Biochemist: The target is Auracyanin-A, a blue copper protein from Chloroflexus aurantiacus, and the design is an 83-residue minibinder.

Target sequence: CGGGGSSGGSTGGGSGSGPVTIEIGSKGEELAFDKTELTVSAGQTVTIRFKNNSAVQQHNWILVKGGEAEAANIANAGLSAGPAANYLPADKSNIIAESPLANGNETVEVTFTAPAAGTYLYICTVPGHYPLMQGKLVVN

Starting design: DYYKMEEIKRIKDPKGDYEKLRKEAYRFARELGATEIKEYIRYVISFDVTRNGKDYIILATFNYKKDEGVMYLYFFLLRKVSQ

The two are predicted to dock like this:
């Protein structure tokens, strides 16, 4: 962690700098993201551009507020919610960002404001995918 | 409600034989006394098990590992953590 990370006094123009776009996809047909760690700055406007690289599977990219327990709860609730609900519960209180459901070979996007500094999980909530398909968003 | 998910079984087929592994998943479900079985998109099967008055969900998830050339079938136990 290389020190102050400081751009001097007028840092964080935020809205004026436009969003950062981060590309991430599925690892081919494997139940895995092709990146397992992403890094952003607190308050940054972030666009995740998610590419589903499987022709036959569905995937989403869901950023969780909380830890493994909250992620497991979201994934379980998504199991019963079905594809019309993007395999997500109606209660979004522990979801910071949710991509649309990506069908085969689709690219989907979600834009959000990076939360407070910390480490957050992103997951796929399509039934059965969560235990193998997750990664970390590190917010500095 | 809280849920805990843990891997309870893993089997593999070095020839990638989905139907062989699917039959093994159903055999395992029958051995556990599953009462409800549902297939989601051809690569995930869920089955419900009631044991000692408690309900469990087991997810059987198929995953082809291209760098190994092997198809894995994972069994994940989804357990409700008490409140």
């Amino acid at each position: 962690c290389g020190g102050g990370g400081s751009s001097g006094g007028s840092t964080g123009g935020g809205s004026g700098s436009g969003p950062v776009t981060i590309e991430i996809g599925s690892k081919g047909e494997e139940l895995a993201f092709d990146k397992t760690e992403l890094t952003v700055s607190a308050g940054q406007t972030v666009t995740i551009r998610f590419k589903n690289n499987s022709a036959v599977q569905q995937h989403n990219w869901i950023l969780v507020k909380g830890g493994e327990a909250e992620a497991a709860n979201i994934a379980n609730a998504g199991l019963s919610a079905g594809p019309a609900a993007n395999y997500l519960p109606a209660d979004k209180s522990n979801i910071i960002a949710e991509s649309p459901l990506a069908n085969g070979n689709e690219t989907v996007e979600v834009t959000f404001t990076a939360p407070a500094a910390g480490t957050y999980l992103y997951i796929c909530t399509v039934p059965g995918h969560y235990p193998l398909m997750q990664g970390k968003l590190v917010v500095n | 409600d809280y849920y805990k998910m843990e891997e309870i079984k893993r089997i593999k087929d070095p020839k990638g034989d989905y139907e062989k592994l699917r039959k093994e998943a159903y055999r395992f479900a029958r051995e556990l006394g599953a009462t409800e079985i549902k297939e989601y998109i051809r690569y995930v099967i869920s089955f419900d098990v009631t044991r000692n008055g408690k309900d469990y969900i087991i997810l059987a998830t198929f995953n082809y590992k291209k760098d190994e050339g092997v198809m894995y079938l994972y069994f994940f136990l989804l357990r409700k953590v008490s409140q």

How does the binder sit?

Structural biologist: It lays its strands across the target's helices and loops. Binder Y2, Y3 and M5 meet helical target residues, including A69, N73, N76 and P131. Binder Y40, V44 and T61 cover the target's P127–G128 loop, while binder N63 and K65 reach target L31 and E30. All structures here are predicted, and every verdict on binding is computed from them rather than measured.

Biochemist: What do the binder mutations Y43F and L59F do together?

Structural biologist: The modelled interface holds about level. On strand 4, F59 keeps leucine's contact with target L79 and also reaches G128. Loop residue 43 loses its faint touch on target V56, and binder V44 leaves target P127. The starting sequence remains the working design.

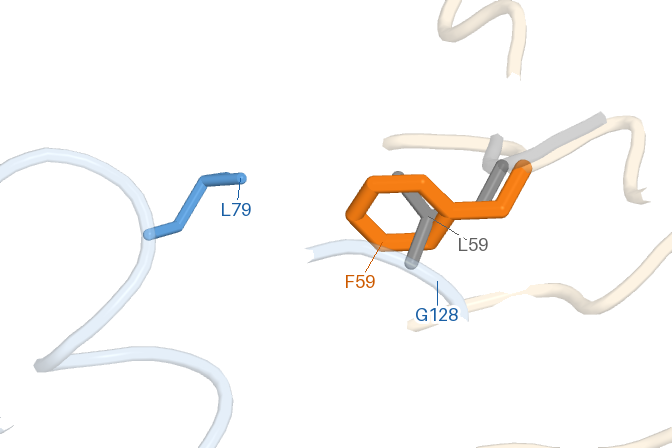
L59F beside target L79 and G128, with the old side chain gray, the new one orange and target residues blue. These views use one predicted model apiece and draw its polar contacts as dashes; the text follows the consensus of the predictions, so the two can differ.

Biochemist: What about E36D, K66E and L78N?

Structural biologist: This candidate is expected to be a stronger binder and becomes the working design. Where K66 had no lasting contact, E66 hydrogen-bonds to the backbone of target E29, and neighboring binder K65 gains a salt bridge to target E30. N78 rests against target N76 as leucine did, but its amide adds a hydrogen bond. Residue 36 stays off the interface. The new polar contacts plausibly help, though no single mutation can take the credit.

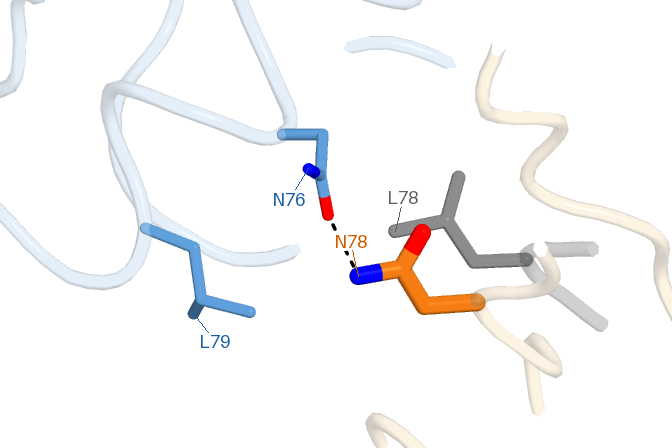
L78N with target N76 and L79.

Biochemist: How does Y74I fare?

Structural biologist: Predicted binding is about the same, so Y74 stays. Both side chains lie against target L132 from strand 5, suggesting that this contact does not require an aromatic ring.

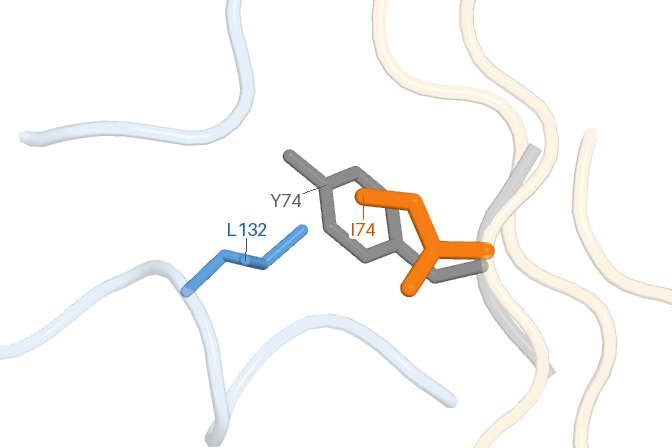
Y74I next to target L132.

Biochemist: And Y3T, on the first strand?

Structural biologist: The modelled interface deteriorates, and Y3 is kept. Tyrosine lies against target N76 while its backbone hydrogen-bonds to target N73. Threonine only grazes target E68 and A72, the bonding to N73 shifts to binder D1 and Y2, and binder N78 loses its hydrogen bond to target N76. The short side chain may be unable to hold this strand in place along the helix.

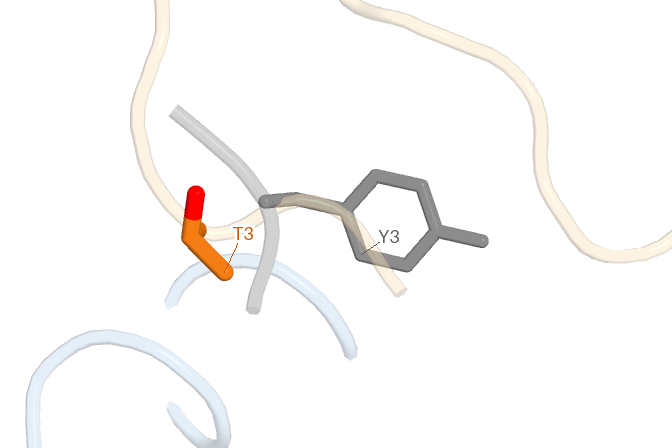
Y3T, with the old binder laid onto the new pose.

Biochemist: What happens with M5F, Y43I and K65N?

Structural biologist: There is little net change in the modelled interface, and none is adopted. F5 keeps methionine's contacts with target A75, Y130 and P131 and adds A72 and N76. I43 trades target V56 and Q57 for L31, while neutral N65 gives up the salt bridge to target E30. Gains and losses may cancel, but this candidate cannot separate them.

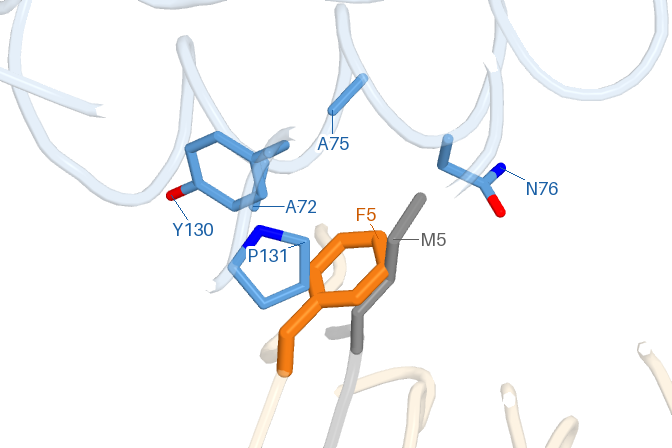
M5F among target A72, A75, N76, Y130 and P131.

Biochemist: What does N63V do?

Structural biologist: The candidate is expected to be a much weaker binder, so N63 stays. From strand 4, asparagine hydrogen-bonds to the backbone of target L31 and nestles against both L31 and L132. Valine still touches L31, but its side chain cannot form that bond and no longer meets L132. Binder Y3 also loses its hold on target N73 and N76, which hints that N63 helps position the whole sheet.

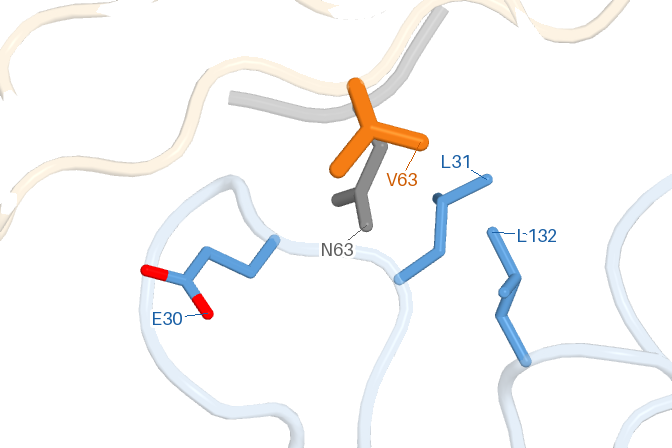
N63V with target E30, L31 and L132.

Biochemist: And Y64K, next door?

Structural biologist: Expected binding hardly moves, and the working design keeps Y64. Tyrosine and lysine both merely brush target E30, so there seems to be little direct contact to gain or lose.

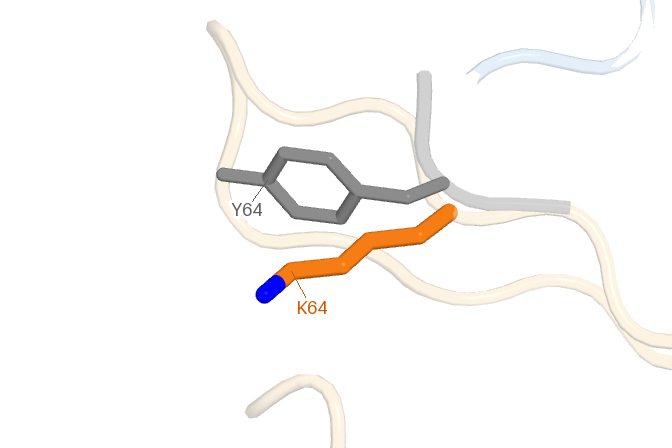
Y64K on the binder.

Biochemist: How about Y43F with T61V?

Structural biologist: The modelled interface improves, and both mutations are carried forward. F43 keeps contact with target V56 but lets go of Q57. On strand 4, V61 replaces threonine's hydrogen bond to the backbone of target G128 with nonpolar contact against that glycine. Binder E66 also gains contact with target G28 and bonds through its own backbone to target E30. Each mutation removes a hydroxyl, which may make this surface easier to bury, although their separate shares are unknown.

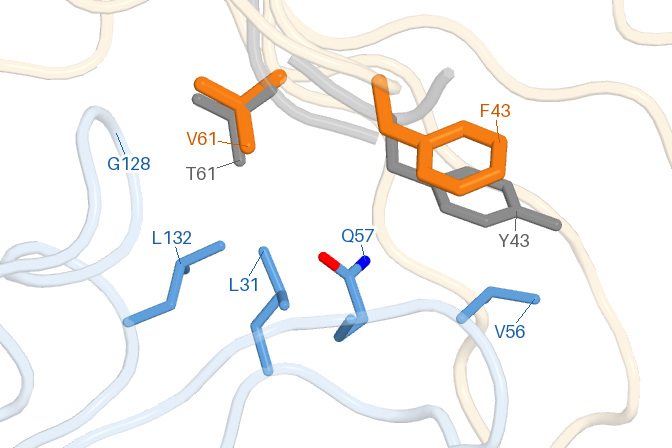
T61V and Y43F with target L31, V56, Q57, G128 and L132.

Biochemist: What comes of Y2I?

Structural biologist: A weaker binder is expected, so Y2 remains. Its ring on strand 1 rests on target A69, whereas isoleucine only skims target N73. The shorter, branched side chain may lack the reach for that part of the helix.

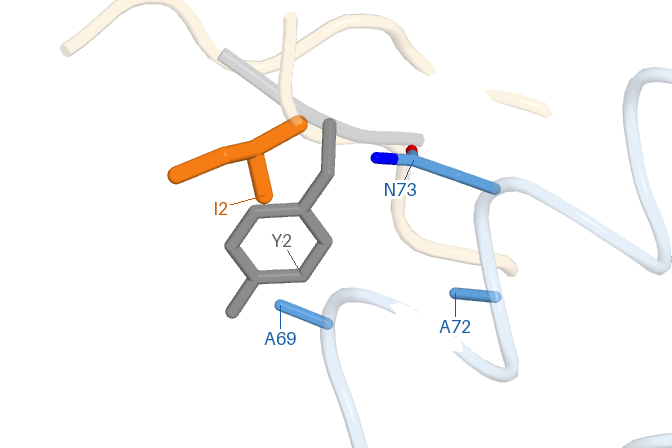
Y2I near target A69, A72 and N73.

Biochemist: And Y40H?

Structural biologist: The modelled interface probably deteriorates, and Y40 is retained. From strand 2, tyrosine touches target L79 and P127 and hydrogen-bonds to the L79 backbone. Histidine keeps only P127, perhaps because its smaller ring cannot span from the loop to the helix.

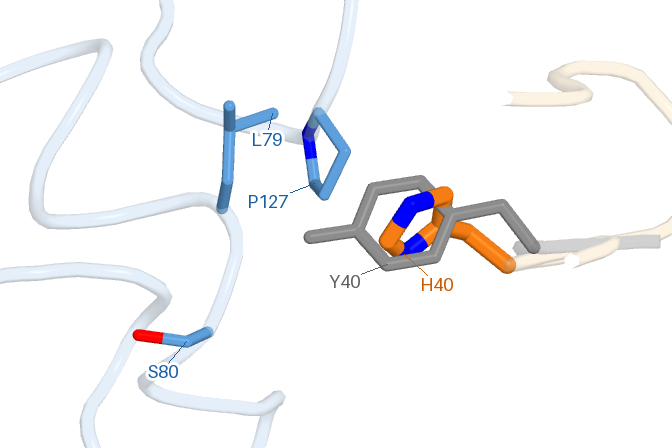
Y40H with target L79, S80 and P127.

Biochemist: What about G16A and V70A?

Structural biologist: This candidate is predicted to be probably a weaker binder and is set aside. Neither position, one in a loop and one on strand 5, has a lasting target contact before or after. Binder K65 loses its salt bridge and E66 its backbone hydrogen bond, both to target E30, but the contacts at the mutated sites do not explain why.

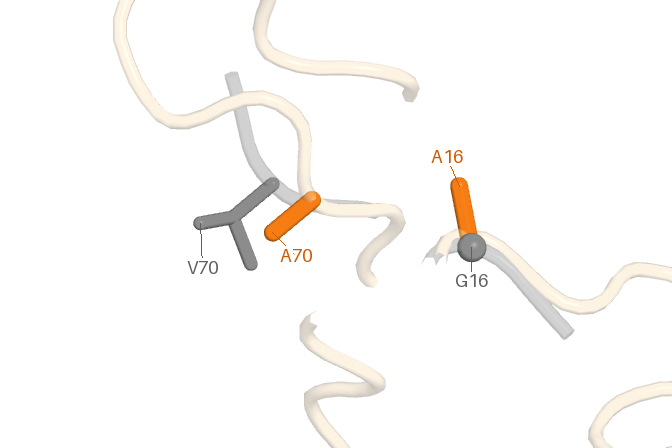
G16A and V70A on the binder.

Biochemist: How does I41F compare?

Structural biologist: The modelled interface is about as good as before, and I41 stays. This loop residue exchanges contact with target P127 for contact with target Q58, so the larger side chain appears to change partners without a net benefit.

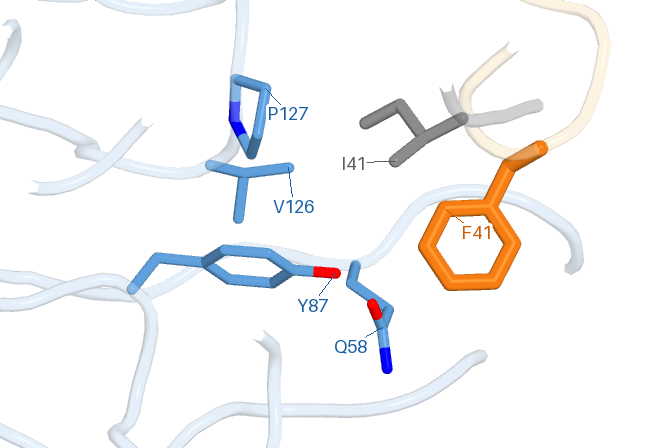
I41F with target Q58, Y87, V126 and P127.

Biochemist: Suppose Y3L, Y64H and Y74W come together?

Structural biologist: The modelled interface deteriorates sharply, and all three are dropped. L3 makes a backbone hydrogen bond to target N76 in place of tyrosine's backbone bond to target N73 and its packing against N76. H64 settles against target E29. W74 still meets target L132, but binder N63 no longer does. Losing the ring at position 3 echoes Y3T, and bulky tryptophan might crowd the L132 patch, but the blame cannot be assigned.

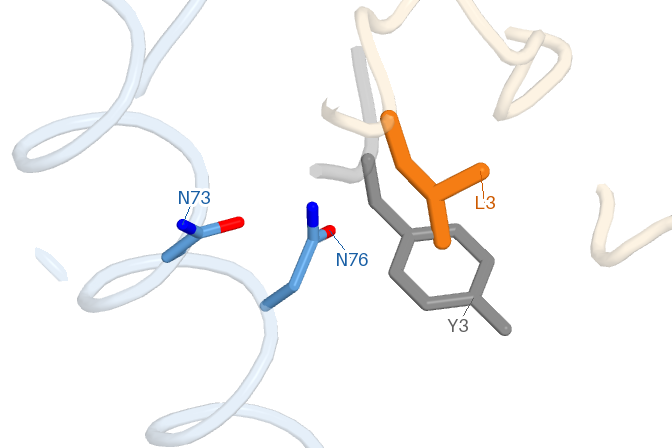
Y3L beside target N73 and N76.

Biochemist: What do F62H and E66R give?

Structural biologist: The result is expected to be a weaker binder, leaving the working design as it is. Residue 62, on strand 4, has only glancing contact either way. R66 keeps its backbone bond to target E30 but loses glutamate's contact with target G28 and the hydrogen bond to the E29 backbone. A carboxylate can accept a bond from a backbone amide and arginine's side chain cannot, which may account for part of the loss.

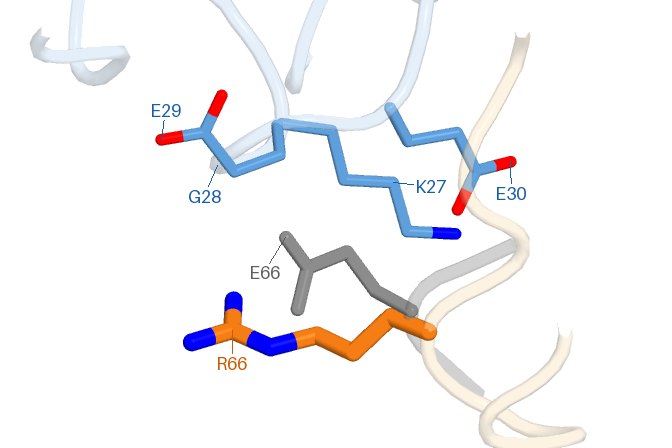
E66R along target K27, G28, E29 and E30.

Biochemist: And I41G with N63M?

Structural biologist: Predicted binding is much weaker, so neither is kept. G41 has no side chain to meet target P127. M63 touches target E30 and L31 but loses L132 and the hydrogen bond to the L31 backbone, while binder K65 loses its salt bridge. The resemblance to N63V points to the missing amide, though the glycine could contribute.

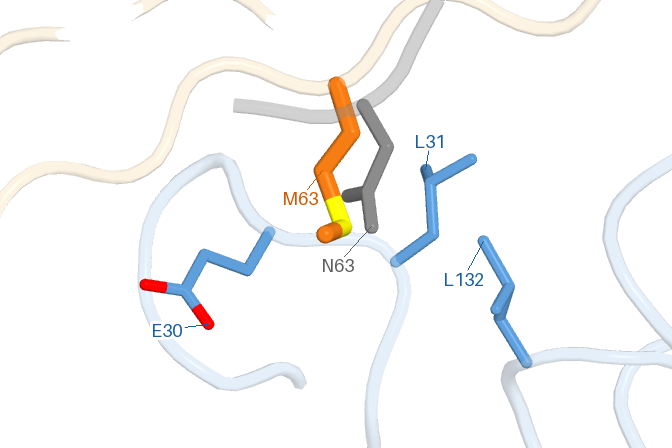
N63M with target E30, L31 and L132.

Biochemist: What does M5F do on its own?

Structural biologist: The modelled interface improves, and F5 joins the working design. Methionine here touches target L79 and P131. The ring instead reaches A72, A75, N76, Y130 and P131, spanning two helical stretches of the target. Its broad, rigid face likely fills that space better. This suggests that Y43I or K65N masked a benefit earlier, although the surrounding design also differs.

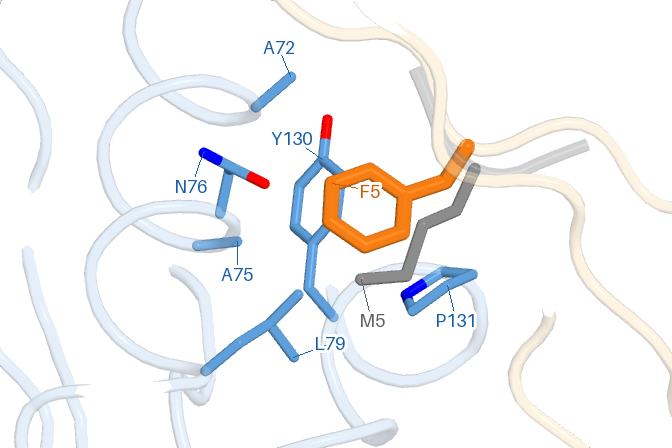
M5F among target A72, A75, N76, L79, Y130 and P131.

Biochemist: How do Y2K and N63F fare?

Structural biologist: This candidate is expected to be a far weaker binder and is not adopted. K2 loses target A69 and just brushes N73, much as isoleucine did. F63 touches both target L31 and L132 but cannot supply the hydrogen bond to the backbone. Either mutation may hurt, and the result fits the idea that nonpolar contact alone is insufficient at position 63.

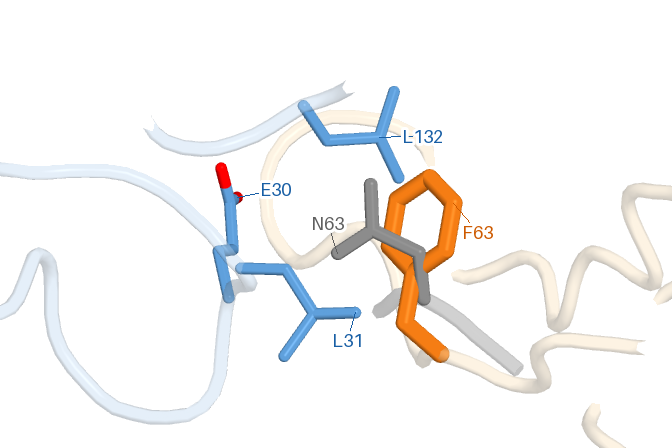
N63F with target E30, L31 and L132.

Biochemist: What about E66K and Y74M?

Structural biologist: The modelled interface deteriorates, so E66 and Y74 stay. Lysine loses all of glutamate's contacts along the target loop from K27 to E30, and binder D67 loses its salt bridge to target K27. M74 still meets target L132, though binder N63 slips away from it. Since position 74 tolerated isoleucine, the charge reversal is the likelier cause, but it is not isolated.

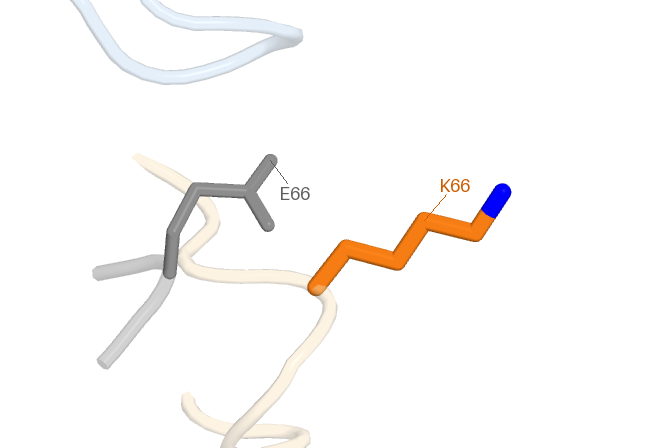
E66K, with the old binder laid onto the new pose.

Biochemist: Which design comes out best overall?

Structural biologist: The working design carrying M5F, E36D, Y43F, T61V, K66E and L78N. It is expected to be a much stronger binder than the starting design.

Final design: DYYKFEEIKRIKDPKGDYEKLRKEAYRFARELGATDIKEYIRFVISFDVTRNGKDYIILAVFNYKEDEGVMYLYFFLNRKVSQ

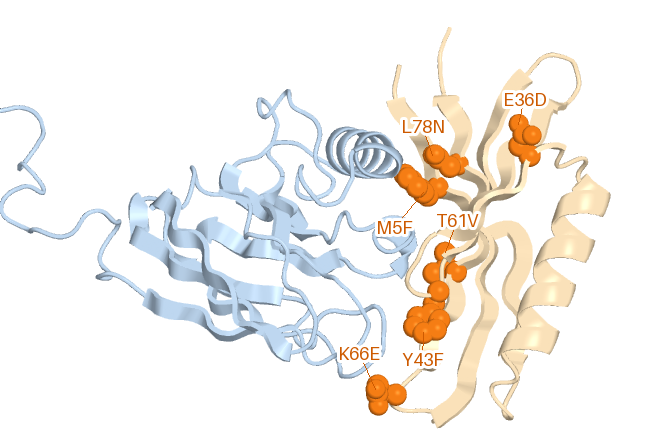
The final complex, with the target pale blue, the binder pale orange and side chains that differ from the start as orange spheres.

Biochemist: So what does this target want from a binder?

Structural biologist: The predictions favor aromatic side chains along the target's helices: binder Y2 on target A69, Y3 on target N76, F5 between target A75 and P131, and Y40 linking target L79 to P127. Smaller replacements at 2 and 3, and probably at 40, are best avoided. Nonpolar F43 and V61 are favored as a pair against target V56 and G128, and binder N78 offers a hydrogen bond to target N76.

Along the target's K27–L31 loop, the predictions favor polar partners. Above all, that means binder N63 bonding to the backbone of target L31, since every candidate with a nonpolar replacement there fares far worse. Binder E66 bonds to the backbone of target E29, flanked by K65 and D67, which pair with target E30 and K27. Binder positions 41, 64 and 74 each tolerate a substitution, but the predictions argue against a positive charge at 66 or giving up the amide at 63.